# Fitting a nanobody to the surface of a DUF1643 protein

The site on this DUF1643 domain-containing protein from Bacillaceae posed a problem of mixed chemistry. Lysines and glutamates lay among aromatic rings and leucines, so a binder had to cover nonpolar surface while compensating any charged groups it removed from water.

Target sequence: MTEVYFSKYCIEAEIKAKFNETGEYRYLLTVPFKGRDNSKHAVVIMKNPSNAGKQDENGKYISDDTVYRVLDYLFKNENNYSKVTILNLFPQIGGETKNIKDNIKTKIGKQFIQKNDKFIRNYLLELSKLKEEYHIIAAWGAYSKITESLYKQRIRDMFGLVKDQNVYRVGKMVGDRQLYPGNGKYWYDYKELLPYPGTGIH

Starting nanobody (VHH) sequence: QVKLEESGGGLVQAGGSLRLSCAASGSTQLLDSMGWFRQAPGKEREFVADINLEVDIPYYADSVKGRFTIYRDNYKNTVYLQMNSLKPEDTAVYYCNAKNTVEDRQYWGQGTQVTVSS

Predicted structure:
Amino acid sequence: MTEVYFSKYCIEAEIKAKFNETGEYRYLLTVPFKGRDNSKHAVVIMKNPSNAGKQDENGKYISDDTVYRVLDYLFKNENNYSKVTILNLFPQIGGETKNIKDNIKTKIGKQFIQKNDKFIRNYLLELSKLKEEYHIIAAWGAYSKITESLYKQRIRDMFGLVKDQNVYRVGKMVGDRQLYPGNGKYWYDYKELLPYPGTGIH
Amino acid sequence: QVKLEESGGGLVQAGGSLRLSCAASGSTQLLDSMGWFRQAPGKEREFVADINLEVDIPYYADSVKGRFTIYRDNYKNTVYLQMNSLKPEDTAVYYCNAKNTVEDRQYWGQGTQVTVSS
Repeated sequence: MTEVYFSKYCIEAEIKAKFNETGEYRYLLTVPFKGRDNSKHAVVIMKNPSNAGKQDENGKYISDDTVYRVLDYLFKNENNYSKVTILNLFPQIGGETKNIKDNIKTKIGKQFIQKNDKFIRNYLLELSKLKEEYHIIAAWGAYSKITESLYKQRIRDMFGLVKDQNVYRVGKMVGDRQLYPGNGKYWYDYKELLPYPGTGIH
Repeated sequence: QVKLEESGGGLVQAGGSLRLSCAASGSTQLLDSMGWFRQAPGKEREFVADINLEVDIPYYADSVKGRFTIYRDNYKNTVYLQMNSLKPEDTAVYYCNAKNTVEDRQYWGQGTQVTVSS
């Protein structure tokens, strides 16, 4: 298996990854950056996780292309972030051979979505008790292979979890949705984070 | 399957200090807190202190604030309880506790005896 690894500016020894016991679901991936003294924390909410945050046979943390691009963008961002935490709308680790659409209709898939939301709610509550500045960045995308009504409901549920907080986006809205970071090069064309417009995703 | 191993208990005179350790092993990545409860003979188990493992925020029972300090080693799955200014009423079996609230699971150690003589 050919693995993508984290960039040299990451503090690999301090990477945190939280999977369920079977490793089929990822709740969190946190990657700190070297040489960052300001304590700005980027909390990115993406669509669904990859195997990024698992370790290879030598104990080295593996990444993927999408995570690499998100980290690289945020490392170079004008806010000079010290670390990035990746959360997701759906906790199921997705690949081309897995169908998140079918999983989320099952009893077990729905239970893990509820566990994911419980995790995120608890995480954001504890994070809010710190004096560290953090920015919540919506990165779940404007398009999905998931049924549109289910996807929109998931996004509304996620906005319920981040209620009363400022949410940012990268790039322009396409209709009432923001650009997805894995859909080519749109993120690199936009140097600043913009406020997510109101509650227009509903 | 999380295993918790306590150490550091013993006999100490009032006013003295002890440090308890709890090492977690197994499937520890979803633990969101670790801490200590205690139980004196004939009494119910009571909360002493815990620490949130994601943000390192400690919490203490009123009876131990200012005397006990909980902290952890970021490079080991180990939590410490520094107990200072010990009183005879601190005498108890101290149990390490770890929680995974996402899976609704708790884990307990076997306990370590702390005895404070007057």

All structures were modelled, and every statement about binding is a prediction drawn from those models, not a measurement. Residues are numbered sequentially along each chain, without an antibody numbering scheme. Each trial mutated the baseline, the best design up to that point, and mutations were carried forward only where stated.

## Glutamine 29 to leucine

Mutating glutamine 29 to leucine in CDR1 was predicted to impair binding severely. The backbone of Gln29 had hydrogen-bonded to target Lys18, whereas the variant could not be placed reliably. Leucine has the same backbone groups, so that contact did not explain the loss.

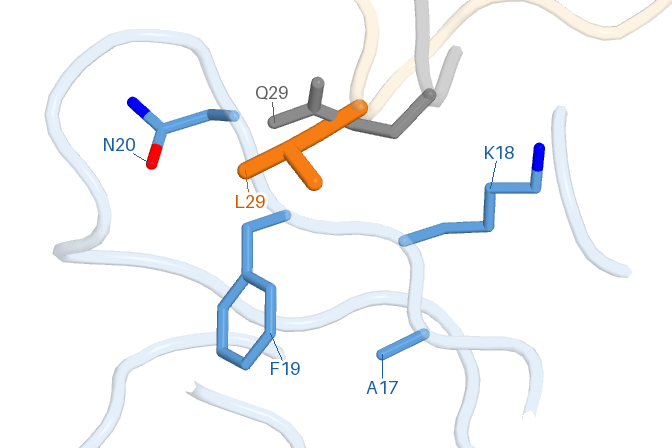
Glutamine 29 to leucine near target Lys18 and Phe19, with the old side chain gray, the new one orange and target residues blue. Here and below, any dashes link polar atoms that lie close in one sampled model; the discussion ignores those that don't recur across predictions.

## Leucine 30 to tyrosine, threonine 101 to glutamate, tyrosine 107 to phenylalanine

Leucine 30 to tyrosine in CDR1, with threonine 101 to glutamate and tyrosine 107 to phenylalanine in CDR3, gave a predicted loss. Leu30 had rested against target Phe19 and Tyr27, Thr101 had hydrogen-bonded to target Lys118 and Asn122, and Tyr107 had lacked a consistent partner. The variant's position was uncertain, perhaps because of added bulk at 30 or charge at 101.

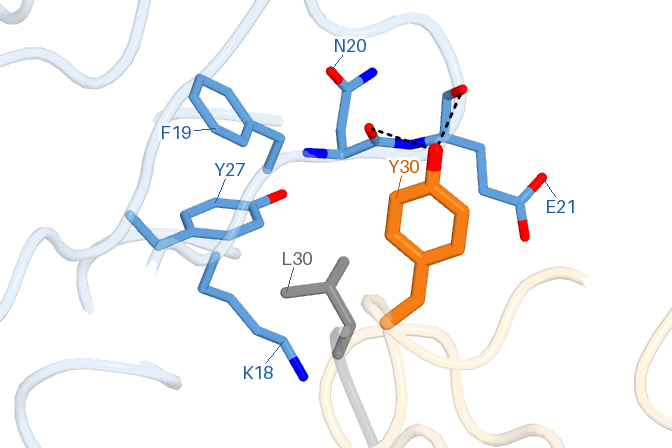
Leucine 30 to tyrosine beside target Phe19, Glu21 and Tyr27.

## Glutamate 54 to aspartate, valine 55 to leucine, aspartate 104 to glutamate

Glutamate 54 to aspartate and valine 55 to leucine in CDR2, with aspartate 104 to glutamate in CDR3, were expected to reduce affinity sharply. The two acids had formed salt bridges with target Lys18 and Lys118 respectively, while Val55 had met target Glu126 and Leu130. No dependable complex emerged. Every charge was conserved, which suggested that reach and shape mattered.

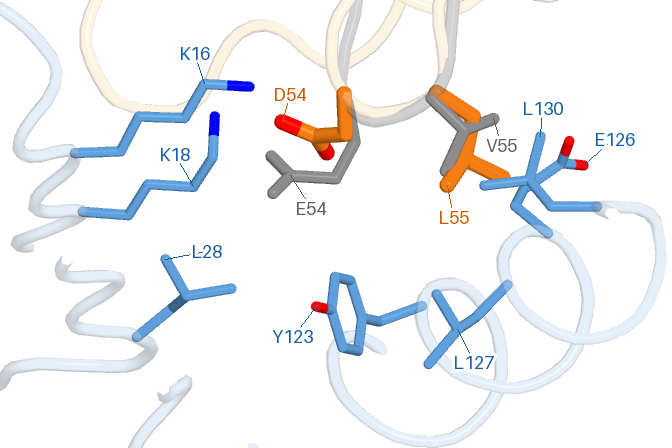
Glutamate 54 to aspartate and valine 55 to leucine, overlaid on the baseline pose near target Lys18, Tyr123 and Leu130.

## Leucine 53 to isoleucine, tyrosine 59 to phenylalanine, aspartate 104 to tyrosine

A trial combining leucine 53 to isoleucine and tyrosine 59 to phenylalanine in CDR2 with aspartate 104 to tyrosine produced a large predicted loss. Leu53 had only grazed target Lys16. The other mutations removed the hydroxyl suited to Tyr59's hydrogen bonds with target Glu126 and Lys129, and the charge paired with target Lys118. Any of these changes might have left the variant without a well-defined orientation.

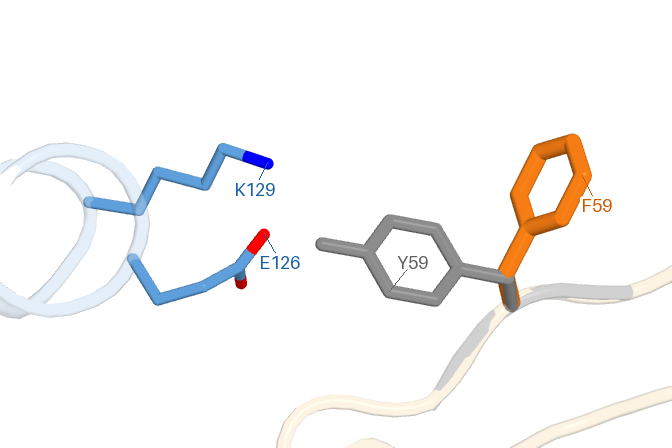
Tyrosine 59 to phenylalanine, overlaid on the baseline pose beside target Glu126 and Lys129.

## Glutamate 54 to tyrosine, threonine 101 to tryptophan, glutamate 103 to aspartate

Together, glutamate 54 to tyrosine, threonine 101 to tryptophan and glutamate 103 to aspartate were predicted to improve binding, and all entered the baseline. Glu54 had paired with target Lys18 and touched Leu28 and Tyr123. Tyr54 gave up the salt bridge but packed against all of these, plus target Lys16 and Phe19. A ring plausibly suited this patch of hydrophobic side chains and lysine methylenes better than a carboxylate.

In CDR3, Trp101 kept the backbone hydrogen bond to target Lys118 and exchanged a hydrogen bond to target Asn122 for packing. Asp103 retained the salt bridge to target Lys115 without the former packing. Meanwhile, target Lys18 gained a salt bridge with binder Asp32, and its backbone partner shifted from binder Gln29 to Leu30, which now also met target Glu21. No single mutation could be credited.

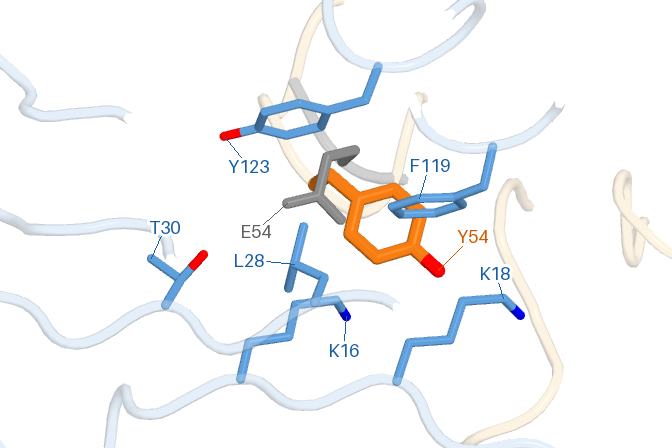
Glutamate 54 to tyrosine among target Lys16, Lys18, Leu28, Phe19's fellow aromatic Phe119, and Tyr123.

## Tyrosine 54 to histidine

Changing tyrosine 54 to histidine was predicted to destabilize the complex. Histidine still touched target Phe119 and Tyr123 but no longer reached Lys16, Lys18 or Leu28. The smaller, more polar ring apparently filled the patch less well.

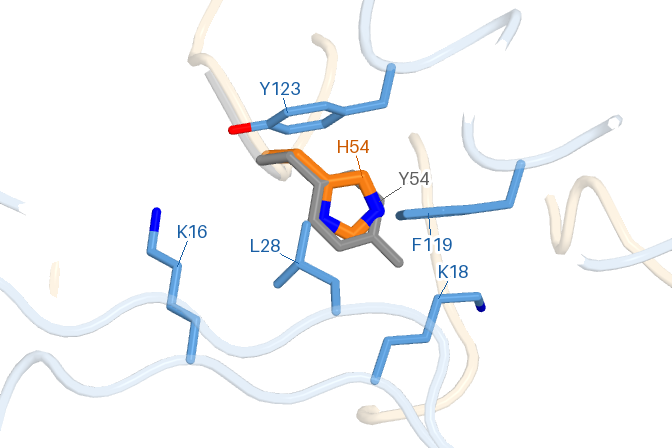
Tyrosine 54 to histidine with target Lys16, Lys18, Leu28, Phe119 and Tyr123.

## Leucine 53 to glycine

Leucine 53 to glycine was expected to reduce affinity greatly. In this baseline, the Leu53 backbone had hydrogen-bonded to target Lys16, but the variant had no reliable placement. Glycine can make the same bond, so greater flexibility in CDR2 or lost packing within the nanobody seemed likelier causes.

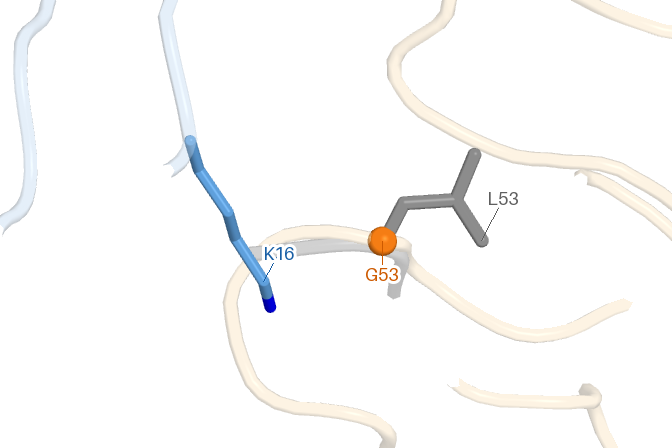
Leucine 53 to glycine near target Lys16.

## Leucine 30 to valine

Shortening leucine 30 to valine brought a large predicted gain and was carried forward. Like leucine, Val30 hydrogen-bonded through its backbone to target Lys18 and lay against target Glu21. The additions arose elsewhere: binder Gln29 formed a backbone-to-backbone hydrogen bond with target Phe19, and binder Trp101 packed against target Lys118. Compact, β-branched valine favors extended conformations and may have helped CDR1 align with the target strand.

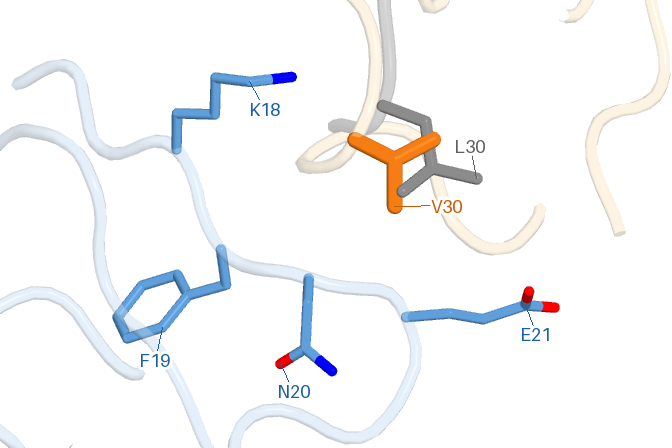
Leucine 30 to valine alongside target Lys18, Phe19 and Glu21.

## Serine 27 to threonine, aspartate 32 to glutamate, isoleucine 57 to phenylalanine

Serine 27 to threonine and aspartate 32 to glutamate in CDR1, with isoleucine 57 to phenylalanine in CDR2, were predicted to destabilize the complex markedly. Ser27 had brushed target Glu21, Asp32 had paired with target Lys18, and Ile57 had covered target Glu126 and Leu130. Each replacement was larger, so crowding may explain why no convincing arrangement was found.

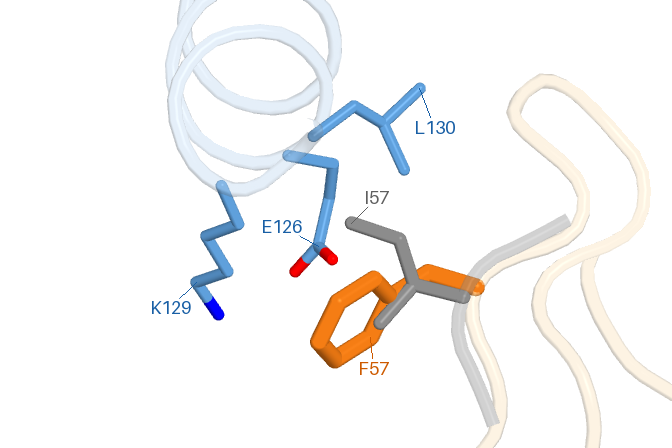
Isoleucine 57 to phenylalanine near target Glu126, Lys129 and Leu130.

## Tyrosine 54 to arginine, aspartate 56 to glutamate, isoleucine 57 to threonine

Within CDR2, tyrosine 54 to arginine, aspartate 56 to glutamate and isoleucine 57 to threonine gave a large predicted loss. The binding geometry became uncertain. Arginine brought positive charge where the ring had met target Lys16 and Lys18, glutamate lengthened the acid paired with Lys16, and threonine offered target Leu130 less nonpolar surface. Each could have contributed.

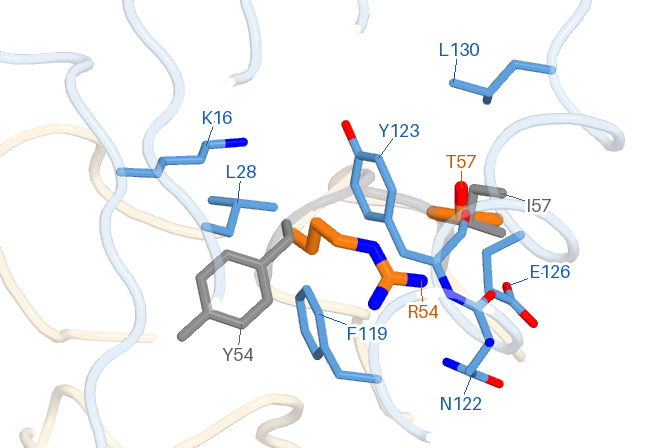
Tyrosine 54 to arginine and isoleucine 57 to threonine, overlaid on the baseline pose near target Lys16, Phe119, Tyr123 and Leu130.

## Tryptophan 101 to asparagine

Mutation of tryptophan 101 to asparagine was expected to enhance affinity, and it joined the baseline. Asn101 preserved the backbone hydrogen bond to target Lys118 while losing the indole's packing against Lys118 and Asn122. The contacts alone did not explain the gain, although a small amide may have suited these polar neighbors better.

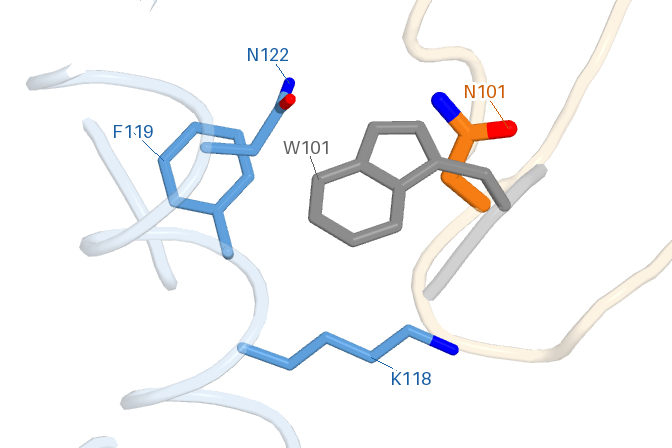
Tryptophan 101 to asparagine beside target Lys118, Phe119 and Asn122.

## Leucine 31 to methionine

Leucine 31 to methionine in CDR1 left predicted affinity essentially unchanged. Both residues only skimmed target Lys18, consistent with a peripheral role. Binder Val55 lost contact with target Leu127 at no evident cost, and the baseline kept leucine.

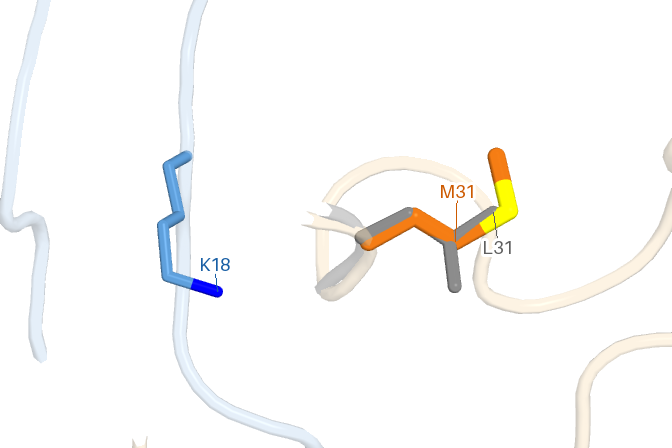
Leucine 31 to methionine near target Lys18.

## Arginine 105 to tyrosine

In CDR3, arginine 105 to tyrosine was predicted to be roughly neutral and was not retained. Arginine had formed a salt bridge with target Glu21, whereas tyrosine found no lasting partner. The bridge probably contributed little overall, as is common when water competes for both charges.

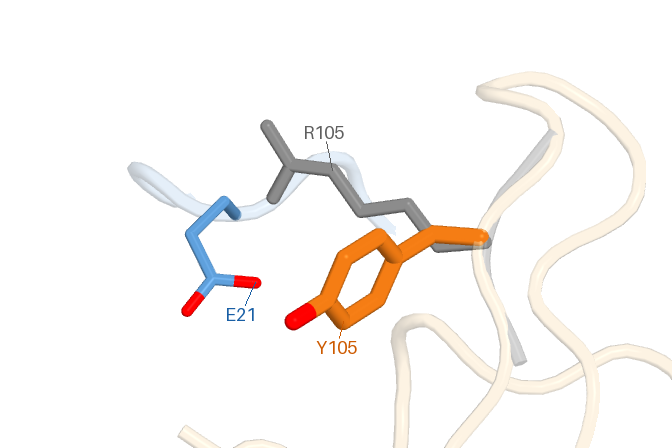
Arginine 105 to tyrosine near target Glu21.

## Aspartate 32 to tyrosine, tyrosine 54 to glutamate, isoleucine 57 to tryptophan

Combining aspartate 32 to tyrosine, tyrosine 54 to glutamate and isoleucine 57 to tryptophan was predicted to impair binding substantially. The variant, which could not be positioned with confidence, lacked both the aspartate paired with target Lys18 and the broadly packed ring at 54. Tryptophan may also have crowded target Glu126, Lys129 and Leu130, where isoleucine had fitted. These effects could not be separated.

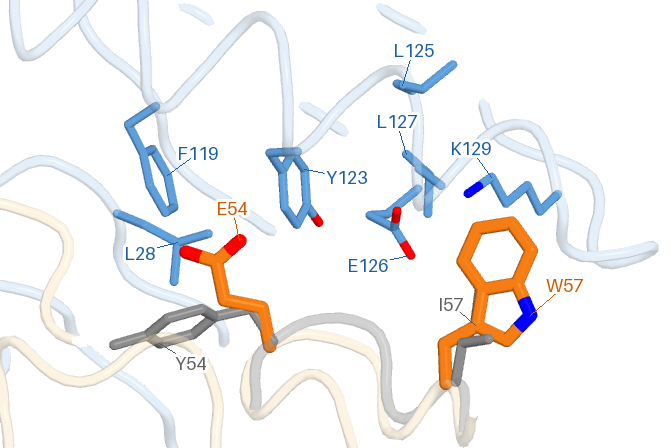
Tyrosine 54 to glutamate and isoleucine 57 to tryptophan, overlaid on the baseline pose near target Phe119, Tyr123, Glu126 and Lys129.

## Aspartate 32 to glutamine

Aspartate 32 to glutamine was expected to reduce affinity. Aspartate had packed against target Lys18 and paired with its charge. Glutamine instead touched target Phe119 and hydrogen-bonded to Asn122, contacts that apparently did not make up for leaving the lysine.

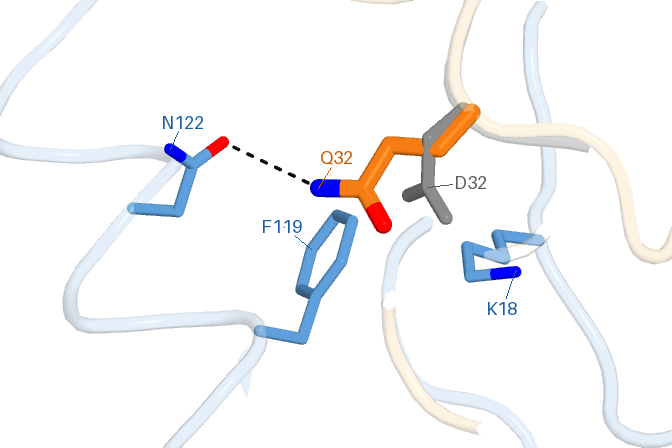
Aspartate 32 to glutamine with target Lys18, Phe119 and Asn122.

## The resulting design and the target's preferences

The best design carried leucine 30 to valine, glutamate 54 to tyrosine, threonine 101 to asparagine and glutamate 103 to aspartate. It had a confidently modelled interface and a large predicted gain over the start.

Final sequence: QVKLEESGGGLVQAGGSLRLSCAASGSTQVLDSMGWFRQAPGKEREFVADINLYVDIPYYADSVKGRFTIYRDNYKNTVYLQMNSLKPEDTAVYYCNAKNNVDDRQYWGQGTQVTVSS

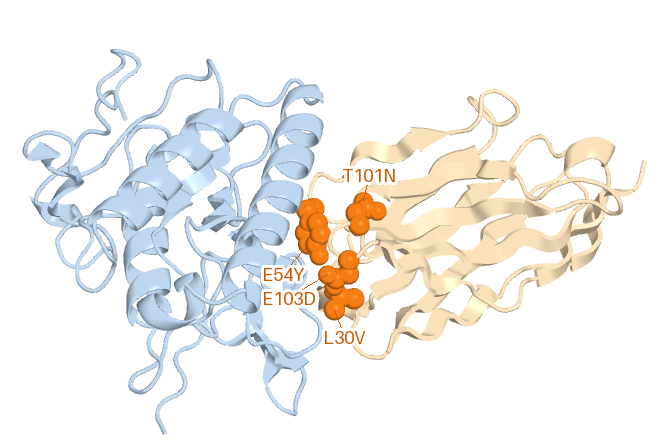
The final complex, with the target pale blue, the binder pale orange and side chains that differ from the start as orange spheres.

The predictions favored a packed center bordered by complementary charges. Binder position 54 was best served by tyrosine, spanning target Lys16, Lys18, Leu28, Phe119 and Tyr123. Single mutations also supported compact valine at 30 beside the target strand, aspartate at 32 facing target Lys18, and asparagine over tryptophan at 101.

Other preferences were less certain, because those positions changed only in combination. Binder Val55 and Ile57 supplied modest aliphatic side chains around target Glu126 and Leu130, with binder Tyr59 hydrogen-bonding nearby. Binder Asp56, Asp103 and Asp104 offered short acids to target Lys16, Lys115 and Lys118 respectively.

Binder positions 31 and 105 tolerated the replacements tried. The predictions argued against leucine at 29, glutamine at 32, glycine at 53 and histidine at 54, and more tentatively against positive charge at 54 or bulky rings at 30 and 57.